# Antibody recognition of a DUF2969 domain-containing protein

Target, from Enterococcaceae: MKKNKPVEVEIKEVNGHDELLIGKKVIGKVAKTADEKFQVETTDGILGVFKSQDDAYEEVLKHWNLNN

Starting antibody Fv: VH: QVQLQQPGAELVMPGASVKLSCKASGYNITDYSIHWVKQRPGEGLEWIGEIIPYTDNTNDNQKFKGKATLTVDKSSSTAYMQLSSLTSEDSAVYYCARETFGPGTGFYPEYWGQGTSVTVSS VL: DIQMTQSPSSLSASLGGKVTITCKASQDVDEYLAWYQHKPGKGPRLLIHYADTLQPGIPSRFSGSGSGRDYSFSISNLEPVDIATYYCLQVLGPQTFGAGTKLELK

Structure prediction before any mutation:
């Protein structure tokens, strides 16, 4: 019986921002804004700004899942 | 197609300020970051910083703090860099560039303007 | 800050030949490294990103490799259109370019 493995996401600090990776592939960027919010950027450009870091990470993953 | 349009040349006086423009077309300027890069005559490329037009946040090279100020006018689709207290060390070509992202490729300056040649007169 | 040491500063090579340019980072950059072509009067052109990934539309005679601190860029089957200055760029930290390599044909 084969197990379903969850997709492992790495978060890496790159030039003061977080990049989210699956394997070697960068799937999005989360940048902290001056007003302490979190901007999300993906292949579709900048998608929005979120109050919490976890919501921003979730938005990157949601965008990737919908397009993969 | 994505284009970044910059004026060809600026002649400015020492001690003055100059505001360099970078007009974006072929995309919505708020969707991607704009980088600025300096090249002195006979020298290499030097990163100044980036501005995120959606939020107006910047990520600046500390070397250029107090020298370069990055802004954007979303209504005219134009990014700006103001250089203050000009000296001969500021004589250079200045490029703007739009960052791009492809799946699994990361974020790199990809679309470049043709550069503005700034000459600080003596 | 991460410093990029690019070698050589200039090259002279024959049409149809091969050249290799190197960049050494002052610390690991984890393949967050790009190669640019720059011709006078034009903006730089992105050739390779993430150390070895060729941009769409760039001929396969351009290649990149490396890891950690040590990166290489090669052009095979040199053409007159390849006369330019070439730069590496690291983007893991605050962005820094190598000093550039000016390529001329003999």
């Amino acid at each position: 019986m084969k197990k379903n493995k969850p997709v492992e996401v790495e978060i890496k600090e790159v030039n003061g921002h977080d990049e989210l990776l699956i394997g070697k592939k960068v799937i999005g960027k989360v940048a902290k804004t001056a007003d302490e919010k979190f901007q999300v950027e993906t292949t579709d450009g900048i998608l929005g700004v979120f109050k919490s870091q976890d919501d921003a990470y979730e938005e990157v993953l949601k965008h990737w899942n919908l397009n993969n | 197609q994505v284009q970044l349009q910059q004026p060809g040349a600026e002649l400015v006086m020492p001690g003055a300020s100059v505001k360099l423009s970078c007009k974006a077309s072929g995309y919505n300027i708020t969707d991607y970051s704009i980088h600025w890069v300096k090249q002195r005559p006979g020298e290499g490329l030097e990163w100044i910083g980036e501005i995120i037009p959606y939020t107006d946040n910047t990520n600046d090279n500390q070397k250029f703090k107090g020298k370069a100020t990055l802004t954007v006018d979303k209504s005219s689709s134009t990014a700006y860099m103001q250089l203050s207290s000009l000296t001969s060390e500021d004589s250079a070509v200045y490029y703007c560039a739009r960052e791009t992202f492809g799946p699994g490729t990361g974020f790199y300056p990809e679309y470049w303007g043709q550069g503005t040649s700034v000459t600080v007169s003596s | 800050d991460i410093q990029m040491t690019q070698s050589p500063s200039s090259l002279s090579a024959s049409l149809g030949g091969k050249v290799t340019i190197t960049c050494k980072a002052s610390q690991d950059v984890d393949e967050y490294l790009a190669w640019y072509q720059h011709k006078p009067g034009k903006g730089p052109r992105l050739l390779i990103h993430y150390a070895d990934t060729l941009q769409p539309g760039i001929p396969s005679r351009f290649s990149g490799s490396g890891s950690g601190r040590d990166y290489s860029f090669s052009i095979s089957n040199l053409e007159p259109v390849d006369i330019a200055t070439y730069y590496c760029l690291q983007v893991l930290g605050p962005q820094t370019f190598g000093a550039g390599t000016k390529l001329e044909l003999k």

The site spans several target strands and their adjoining loops. Heavy Phe101 and Phe107 cover target Val26 to Lys29 and Glu41 to Thr43, while heavy Glu99 forms a salt bridge with target Lys29. Heavy Tyr54 lies across target Ile46, Gly48 and Val49. The light chain meets target Lys12, Val14, Asn15, Glu19 and Lys24.

Numbering is sequential along each chain, and antibody residues are marked heavy or light. Every complex here is a computed model, and every outcome a prediction rather than a measurement. Each mutant is made from, and compared with, the incumbent, the best design so far.

## 1. Heavy Tyr32→Thr

Heavy Tyr32→Thr is predicted to strengthen binding, and the mutant becomes the incumbent. In CDR-H1, the tyrosine rests against target Gly45, whereas threonine only brushes target Glu41. A small polar group may fit better beside this carboxylate, though so faint a contact hardly explains the gain.

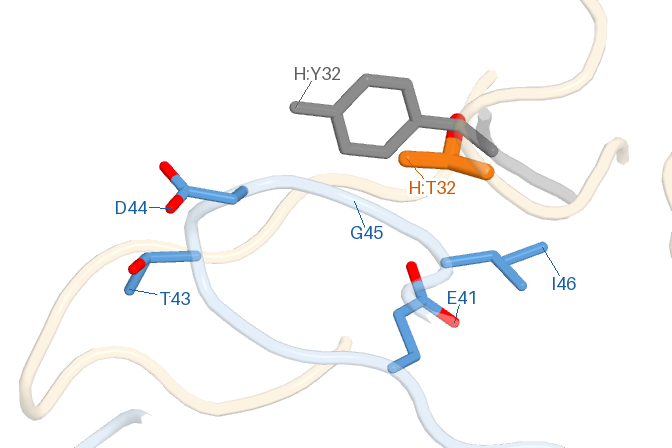
Heavy Tyr32→Thr near target Glu41 and Gly45, with the old side chain gray, the new one orange and target residues blue. The close-ups each come from a single predicted structure, whose polar contacts are dashed; the discussion ignores those that don't recur across predictions.

## 2. Light Tyr50→Asp and Pro94→His

With light Tyr50→Asp and Pro94→His, predicted affinity falls. In CDR-L2, aspartate gives up the ring's contact with target Lys24, and that lysine's salt bridge to light Glu31 also disappears. Light His94 in CDR-L3 and heavy Glu50 gain hydrogen bonds to target Asn15, apparently without compensating. Neither mutation is tested alone, and neither is kept.

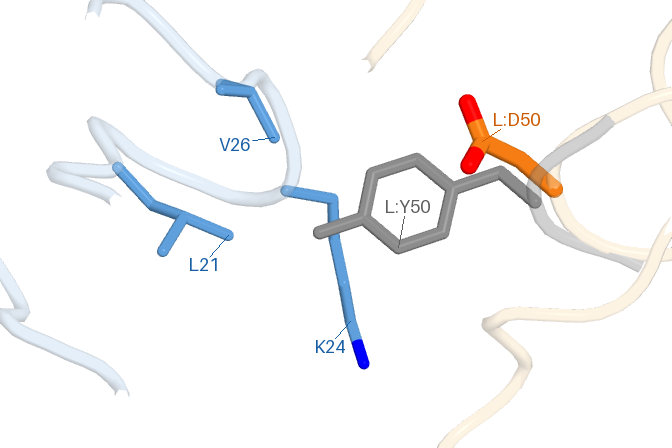
Light Tyr50→Asp beside target Leu21, Lys24 and Val26.

## 3. Heavy Phe107→Tyr

Predicted binding is much weaker with heavy Phe107→Tyr. This CDR-H3 phenylalanine sits against target Val26, Gly28, Lys29 and Glu41, but the mutant cannot be placed reliably on the target. The added hydroxyl may lack room or be costly to bury.

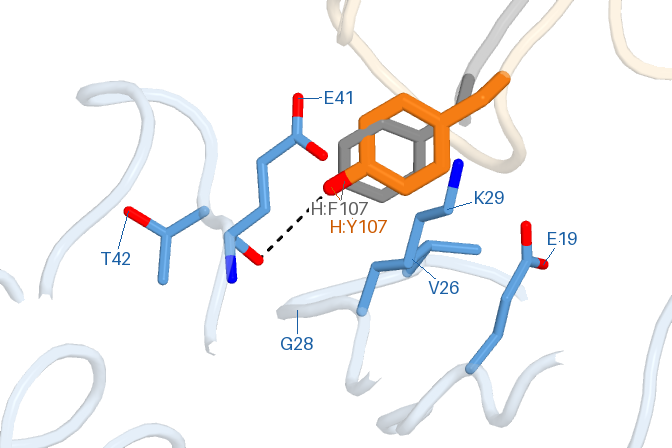
Heavy Phe107→Tyr among target Val26, Gly28, Lys29 and Glu41.

## 4. Heavy Phe107→Ile

Heavy Phe107→Ile is far inferior by the score, and its binding geometry is uncertain. Isoleucine preserves hydrophobicity, but its branched shape probably cannot reproduce the fit of a flat ring over target Gly28.

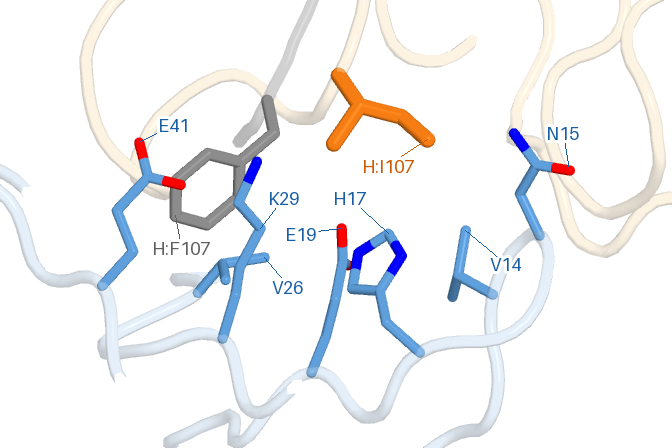
Heavy Phe107→Ile with target Glu19, Val26, Lys29 and Glu41.

## 5. Heavy Phe107→Leu

Heavy Phe107→Leu is predicted to weaken binding sharply. Leucine branches farther from the backbone than isoleucine, yet it too yields no dependable complex. Together, these substitutions suggest a need for a flat ring with a nonpolar tip, and phenylalanine stays.

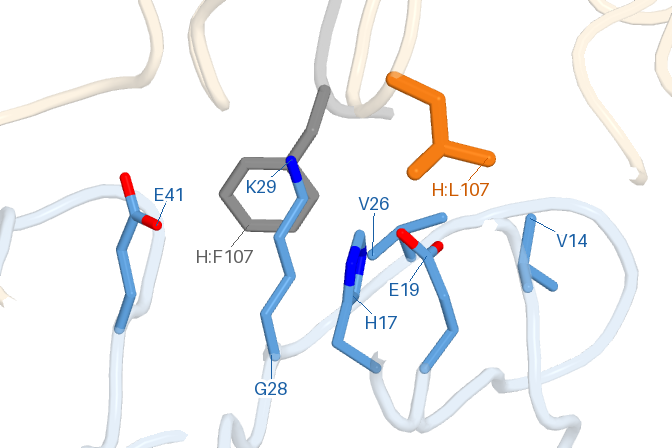
Heavy Phe107→Leu near target Val26, Gly28, Lys29 and Glu41.

## 6. Light Gly93→Asp

The predicted effect of light Gly93→Asp is strongly negative. The CDR-L3 glycine only grazes target Asn15, and the mutant's contacts are unresolved. Aspartate may crowd the loop or disfavor a backbone shape accessible to glycine, which is retained.

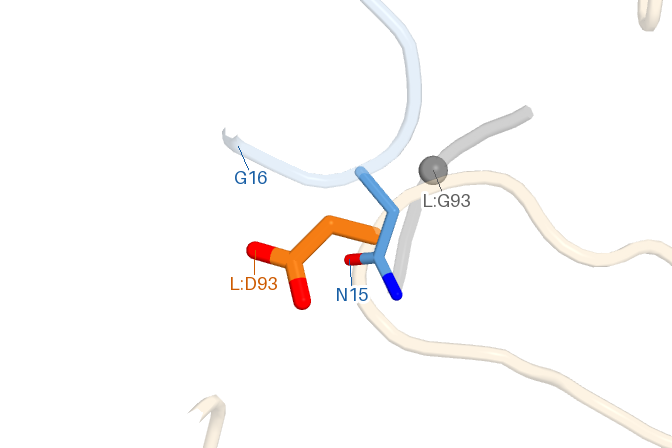
Light Gly93→Asp, overlaid on the incumbent's pose, beside target Asn15 and Gly16.

## 7. Heavy Gly104→Ile

Heavy Gly104→Ile leaves predicted affinity about the same. The CDR-H3 glycine skims target Lys25 and Val26; with isoleucine, the antibody shifts and a backbone hydrogen bond forms to target Lys29. Heavy Phe101 reaches target Ile46, but heavy Tyr54 leaves target Ile46 and Gly48, and heavy Thr55 loses its hydrogen bond to target Gln39. Gains and losses seem to cancel, and the incumbent stands.

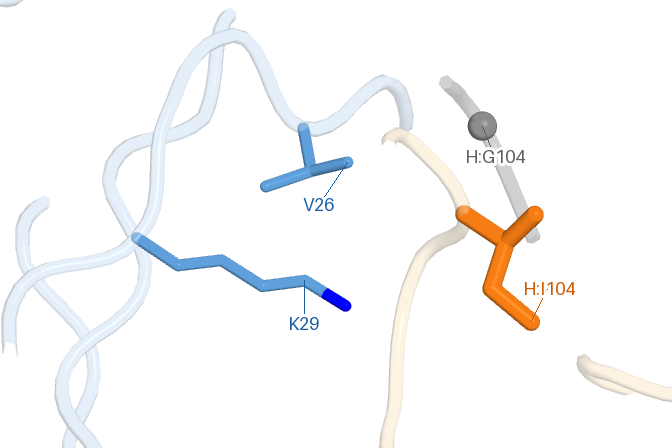
Heavy Gly104→Ile near target Val26 and Lys29, with the old antibody overlaid on the new pose.

## 8. Heavy Phe101→Asn and light Asp30→Lys

Combining heavy Phe101→Asn with light Asp30→Lys makes predicted binding far weaker. In the incumbent, the CDR-H3 ring covers target Val26, Ile27, Thr42 and Thr43, and the CDR-L1 aspartate pairs with target Lys12. No trustworthy arrangement emerges for the mutant, which is discarded. Lost nonpolar surface, repulsion between lysines or both could be responsible.

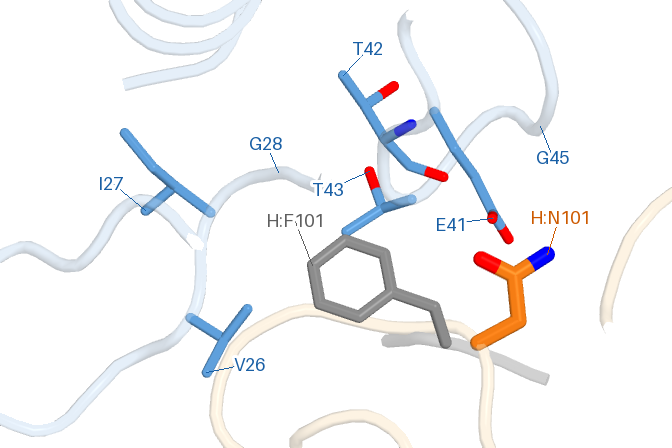
Heavy Phe101→Asn with target Val26, Ile27, Thr42 and Thr43.

## 9. Light Leu92→Phe

Light Leu92→Phe is level with the incumbent by the score and is not adopted. Either CDR-L3 residue leans on target Val14 and shares a backbone hydrogen bond with target Asn15, so the larger side chain seems to add little. Elsewhere, light-chain polar contacts form with target Lys12 and Lys24, while heavy Asn57 loses its bond to target Ala34.

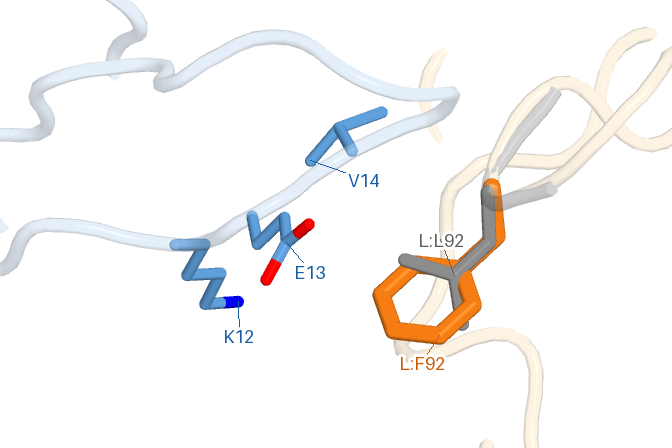
Light Leu92→Phe beside target Lys12, Glu13 and Val14.

## 10. Heavy Tyr54→Gln and Phe107→Tyr

With heavy Tyr54→Gln and Phe107→Tyr, predicted affinity falls steeply, and the incumbent remains. Glutamine removes the CDR-H2 ring from target Ile46, Gly48 and Val49, and the resulting complex is poorly defined. Heavy Phe107→Tyr is already very unfavorable alone, so the effect of glutamine cannot be separated.

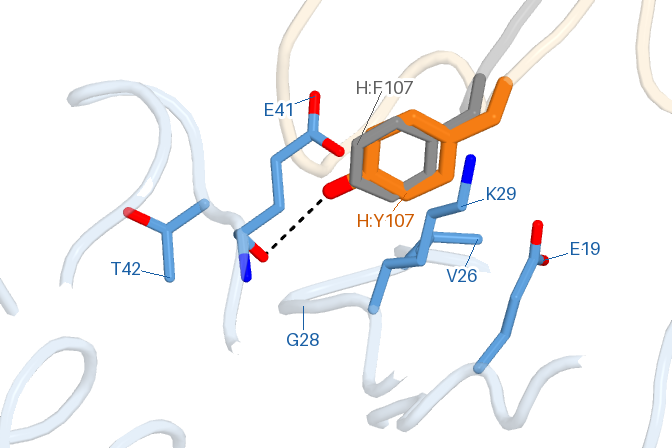
Heavy Phe107→Tyr in the double mutant, near target Gly28, Lys29 and Glu41.

## 11. Heavy Asn57→Val

The predicted effect of heavy Asn57→Val is neutral. Valine preserves this CDR-H2 contact with target Thr33 but cannot make the amide's hydrogen bond to the target Ala34 backbone. Heavy Tyr54 also slips off target Gly48. These losses appear tolerable, but asparagine stays.

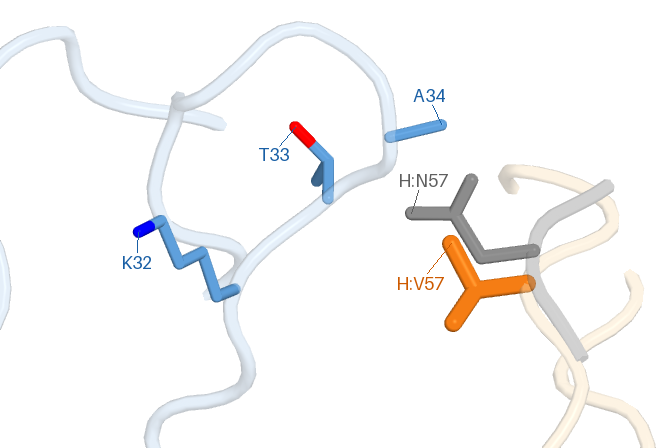
Heavy Asn57→Val next to target Lys32, Thr33 and Ala34.

## 12. Heavy Gly102→Leu and light Leu92→Ser

Heavy Gly102→Leu and light Leu92→Ser together are predicted to weaken binding greatly, and both are dropped. The CDR-H3 glycine has only marginal contact with target Thr43, while light Leu92 shields target Val14. Serine may leave that valine exposed, but an uncertain complex and paired mutations leave the cause open.

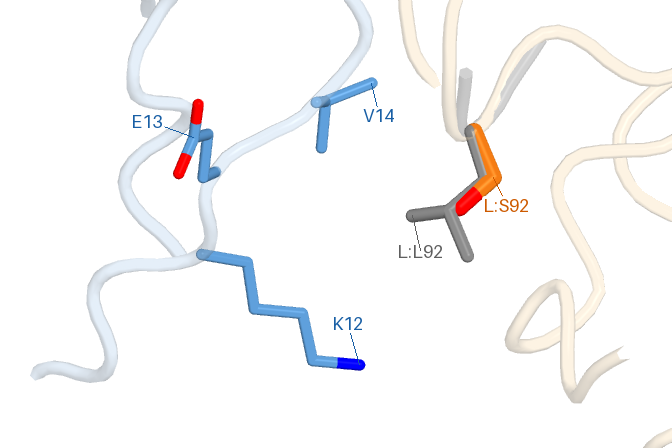
Light Leu92→Ser near target Lys12, Glu13 and Val14.

## 13. Light Gly93→Pro

Light Gly93→Pro is far inferior by the score, with no reliable binding mode. Glycine's slight contact with target Asn15 cannot explain this. Since both proline and aspartate fare badly, the loop probably needs the small size or backbone freedom of glycine, which remains.

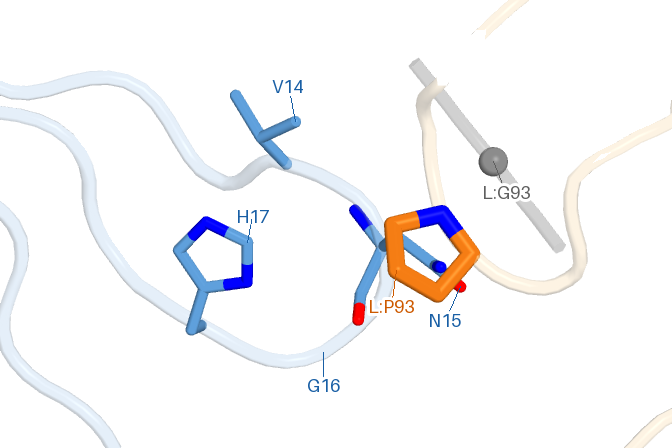
Light Gly93→Pro, overlaid on the incumbent's pose, alongside target Val14 to His17.

## 14. Heavy Ile52→Tyr

Predicted affinity rises with heavy Ile52→Tyr, giving a new incumbent. The CDR-H2 isoleucine scarcely reaches target Gln39 and Ile46. Tyrosine settles against both and hydrogen bonds to target Lys29, suggesting that its ring fills spare room while its hydroxyl finds a partner. Nearby, heavy Thr55 gains contact with target Thr33, and heavy Asn57 bonds to the target Lys32 backbone.

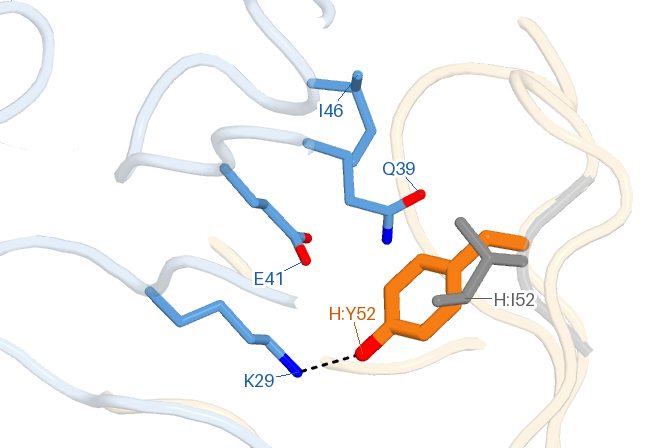
Heavy Ile52→Tyr among target Lys29, Gln39, Glu41 and Ile46.

## 15. Heavy Tyr52→Trp

Heavy Tyr52→Trp has a negative predicted effect, so tyrosine is kept. Tryptophan spreads over target Gln39, Val40, Glu41 and Ile46 but forfeits the hydrogen bond to target Lys29. Heavy Asp31 also loses its backbone bond with target Ile46, and heavy Phe101 leaves target Thr43. The extra bulk seems to unsettle its neighbors.

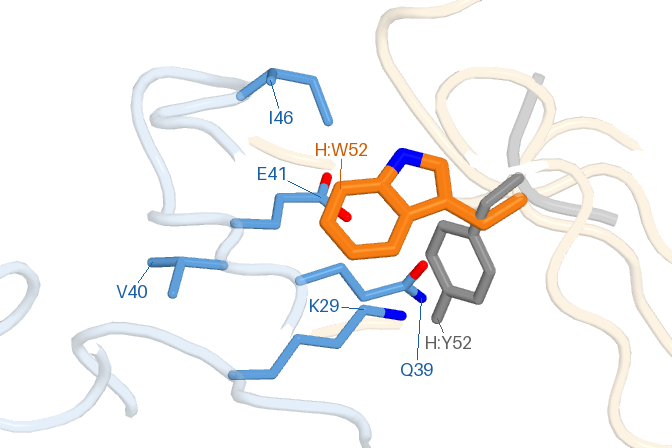
Heavy Tyr52→Trp with target Lys29, Gln39, Val40, Glu41 and Ile46.

## 16. Light Glu31→Ser

Predicted binding is essentially unchanged by light Glu31→Ser, which is not carried forward. The CDR-L1 salt bridge to target Lys24 disappears, and serine finds no lasting partner. The ion pair may barely repay the cost of drawing its charges out of water.

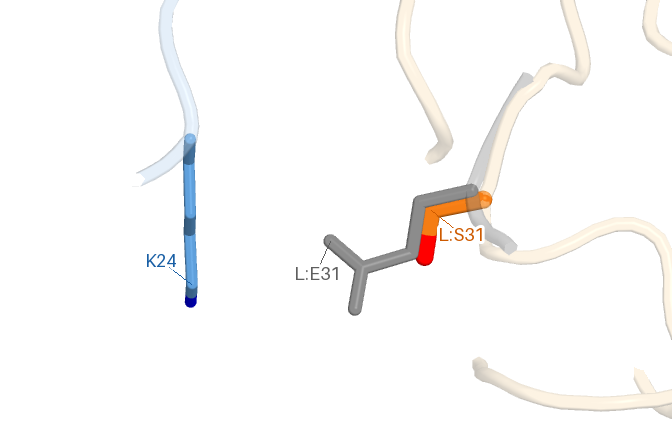
Light Glu31→Ser beside target Lys24.

## 17. Heavy Gly102→Phe and light Gln95→Met

Heavy Gly102→Phe with light Gln95→Met is predicted to strengthen binding greatly, and both enter the incumbent. Their own contacts do not explain why. Phenylalanine makes no persistent target contact, and the CDR-L3 methionine, like glutamine, merely grazes target Asn15.

Around them, heavy Pro103 regains contact with target Thr43 and heavy Gly104 forms a backbone hydrogen bond with target Val26, while heavy Phe107 leaves that valine and light Tyr50 leaves target Lys24. The pair may favor a better-fitting CDR-H3 shape, but neither mutation can be credited alone.

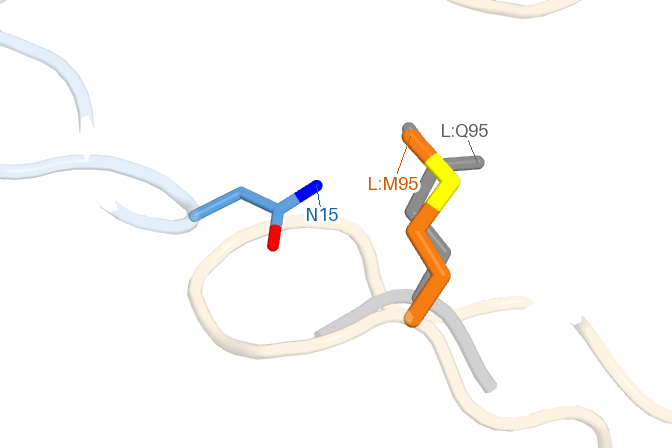
Light Gln95→Met near target Asn15.

## 18. Heavy Pro103→Val and Phe107→Leu

With heavy Pro103→Val and Phe107→Leu, predicted binding is much weaker, and the incumbent holds. Valine preserves proline's contact with target Thr43. The phenylalanine spans target Glu19, Gly28, Lys29 and Glu41, whereas leucine retains only the lysine. Heavy Asp31 also loses its bond with target Ile46. Leucine is the likely cause, given its effect alone in mutant 5.

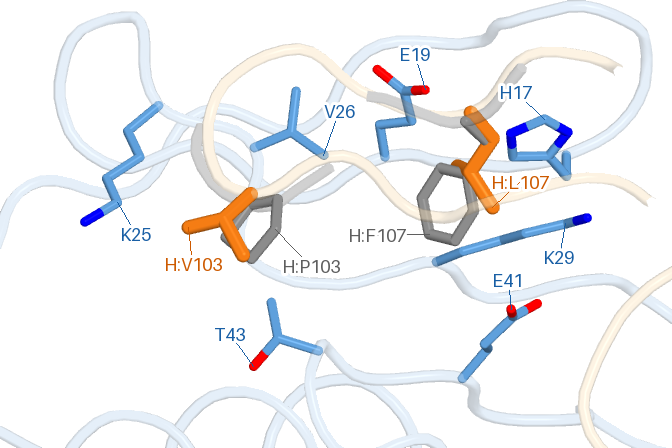
Heavy Pro103→Val and Phe107→Leu with target Glu19, Lys29, Glu41 and Thr43.

## The resulting design and the target's preferences

Mutant 17 is the best overall, with far stronger predicted binding than the start and a confidently modeled interface. It carries heavy Tyr32→Thr, Ile52→Tyr and Gly102→Phe, plus light Gln95→Met.

Final sequence: VH: QVQLQQPGAELVMPGASVKLSCKASGYNITDTSIHWVKQRPGEGLEWIGEIYPYTDNTNDNQKFKGKATLTVDKSSSTAYMQLSSLTSEDSAVYYCARETFFPGTGFYPEYWGQGTSVTVSS VL: DIQMTQSPSSLSASLGGKVTITCKASQDVDEYLAWYQHKPGKGPRLLIHYADTLQPGIPSRFSGSGSGRDYSFSISNLEPVDIATYYCLQVLGPMTFGAGTKLELK

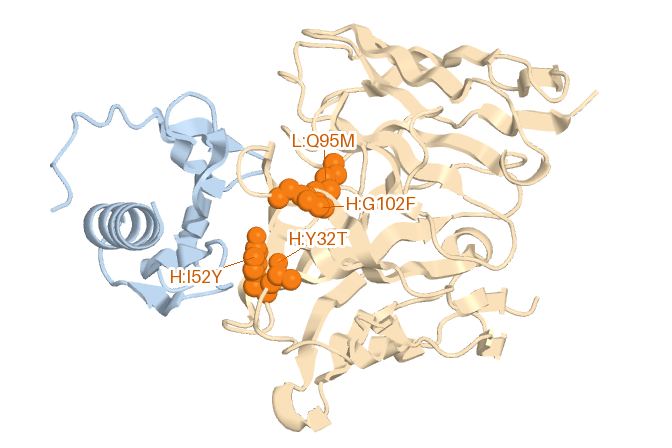
The final complex, with the target pale blue, the antibody pale orange and side chains that differ from the start as orange spheres.

The predictions favor an interface built on heavy-chain aromatic rings. The clearest preferences are phenylalanine at heavy 107, over target Gly28 and Lys29, and tyrosine at heavy 52, hydrogen bonded to that lysine. Heavy Phe101 and Tyr54 extend the packing, although neither is tested alone. Threonine is preferred to tyrosine at heavy 32, where it hydrogen bonds to target Glu41 in the final model. Heavy Phe102 and light Met95 are favored as a pair, perhaps through loop shape.

On the light chain, the predictions favor glycine at 93 and accept leucine or phenylalanine at 92. Light Asp30 and Tyr32 supply polar partners for target Lys12 and Glu19, while the light Glu31 salt bridge appears dispensable. The models argue against tyrosine or branched aliphatic residues at heavy 107, tryptophan at heavy 52, and aspartate or proline at light 93.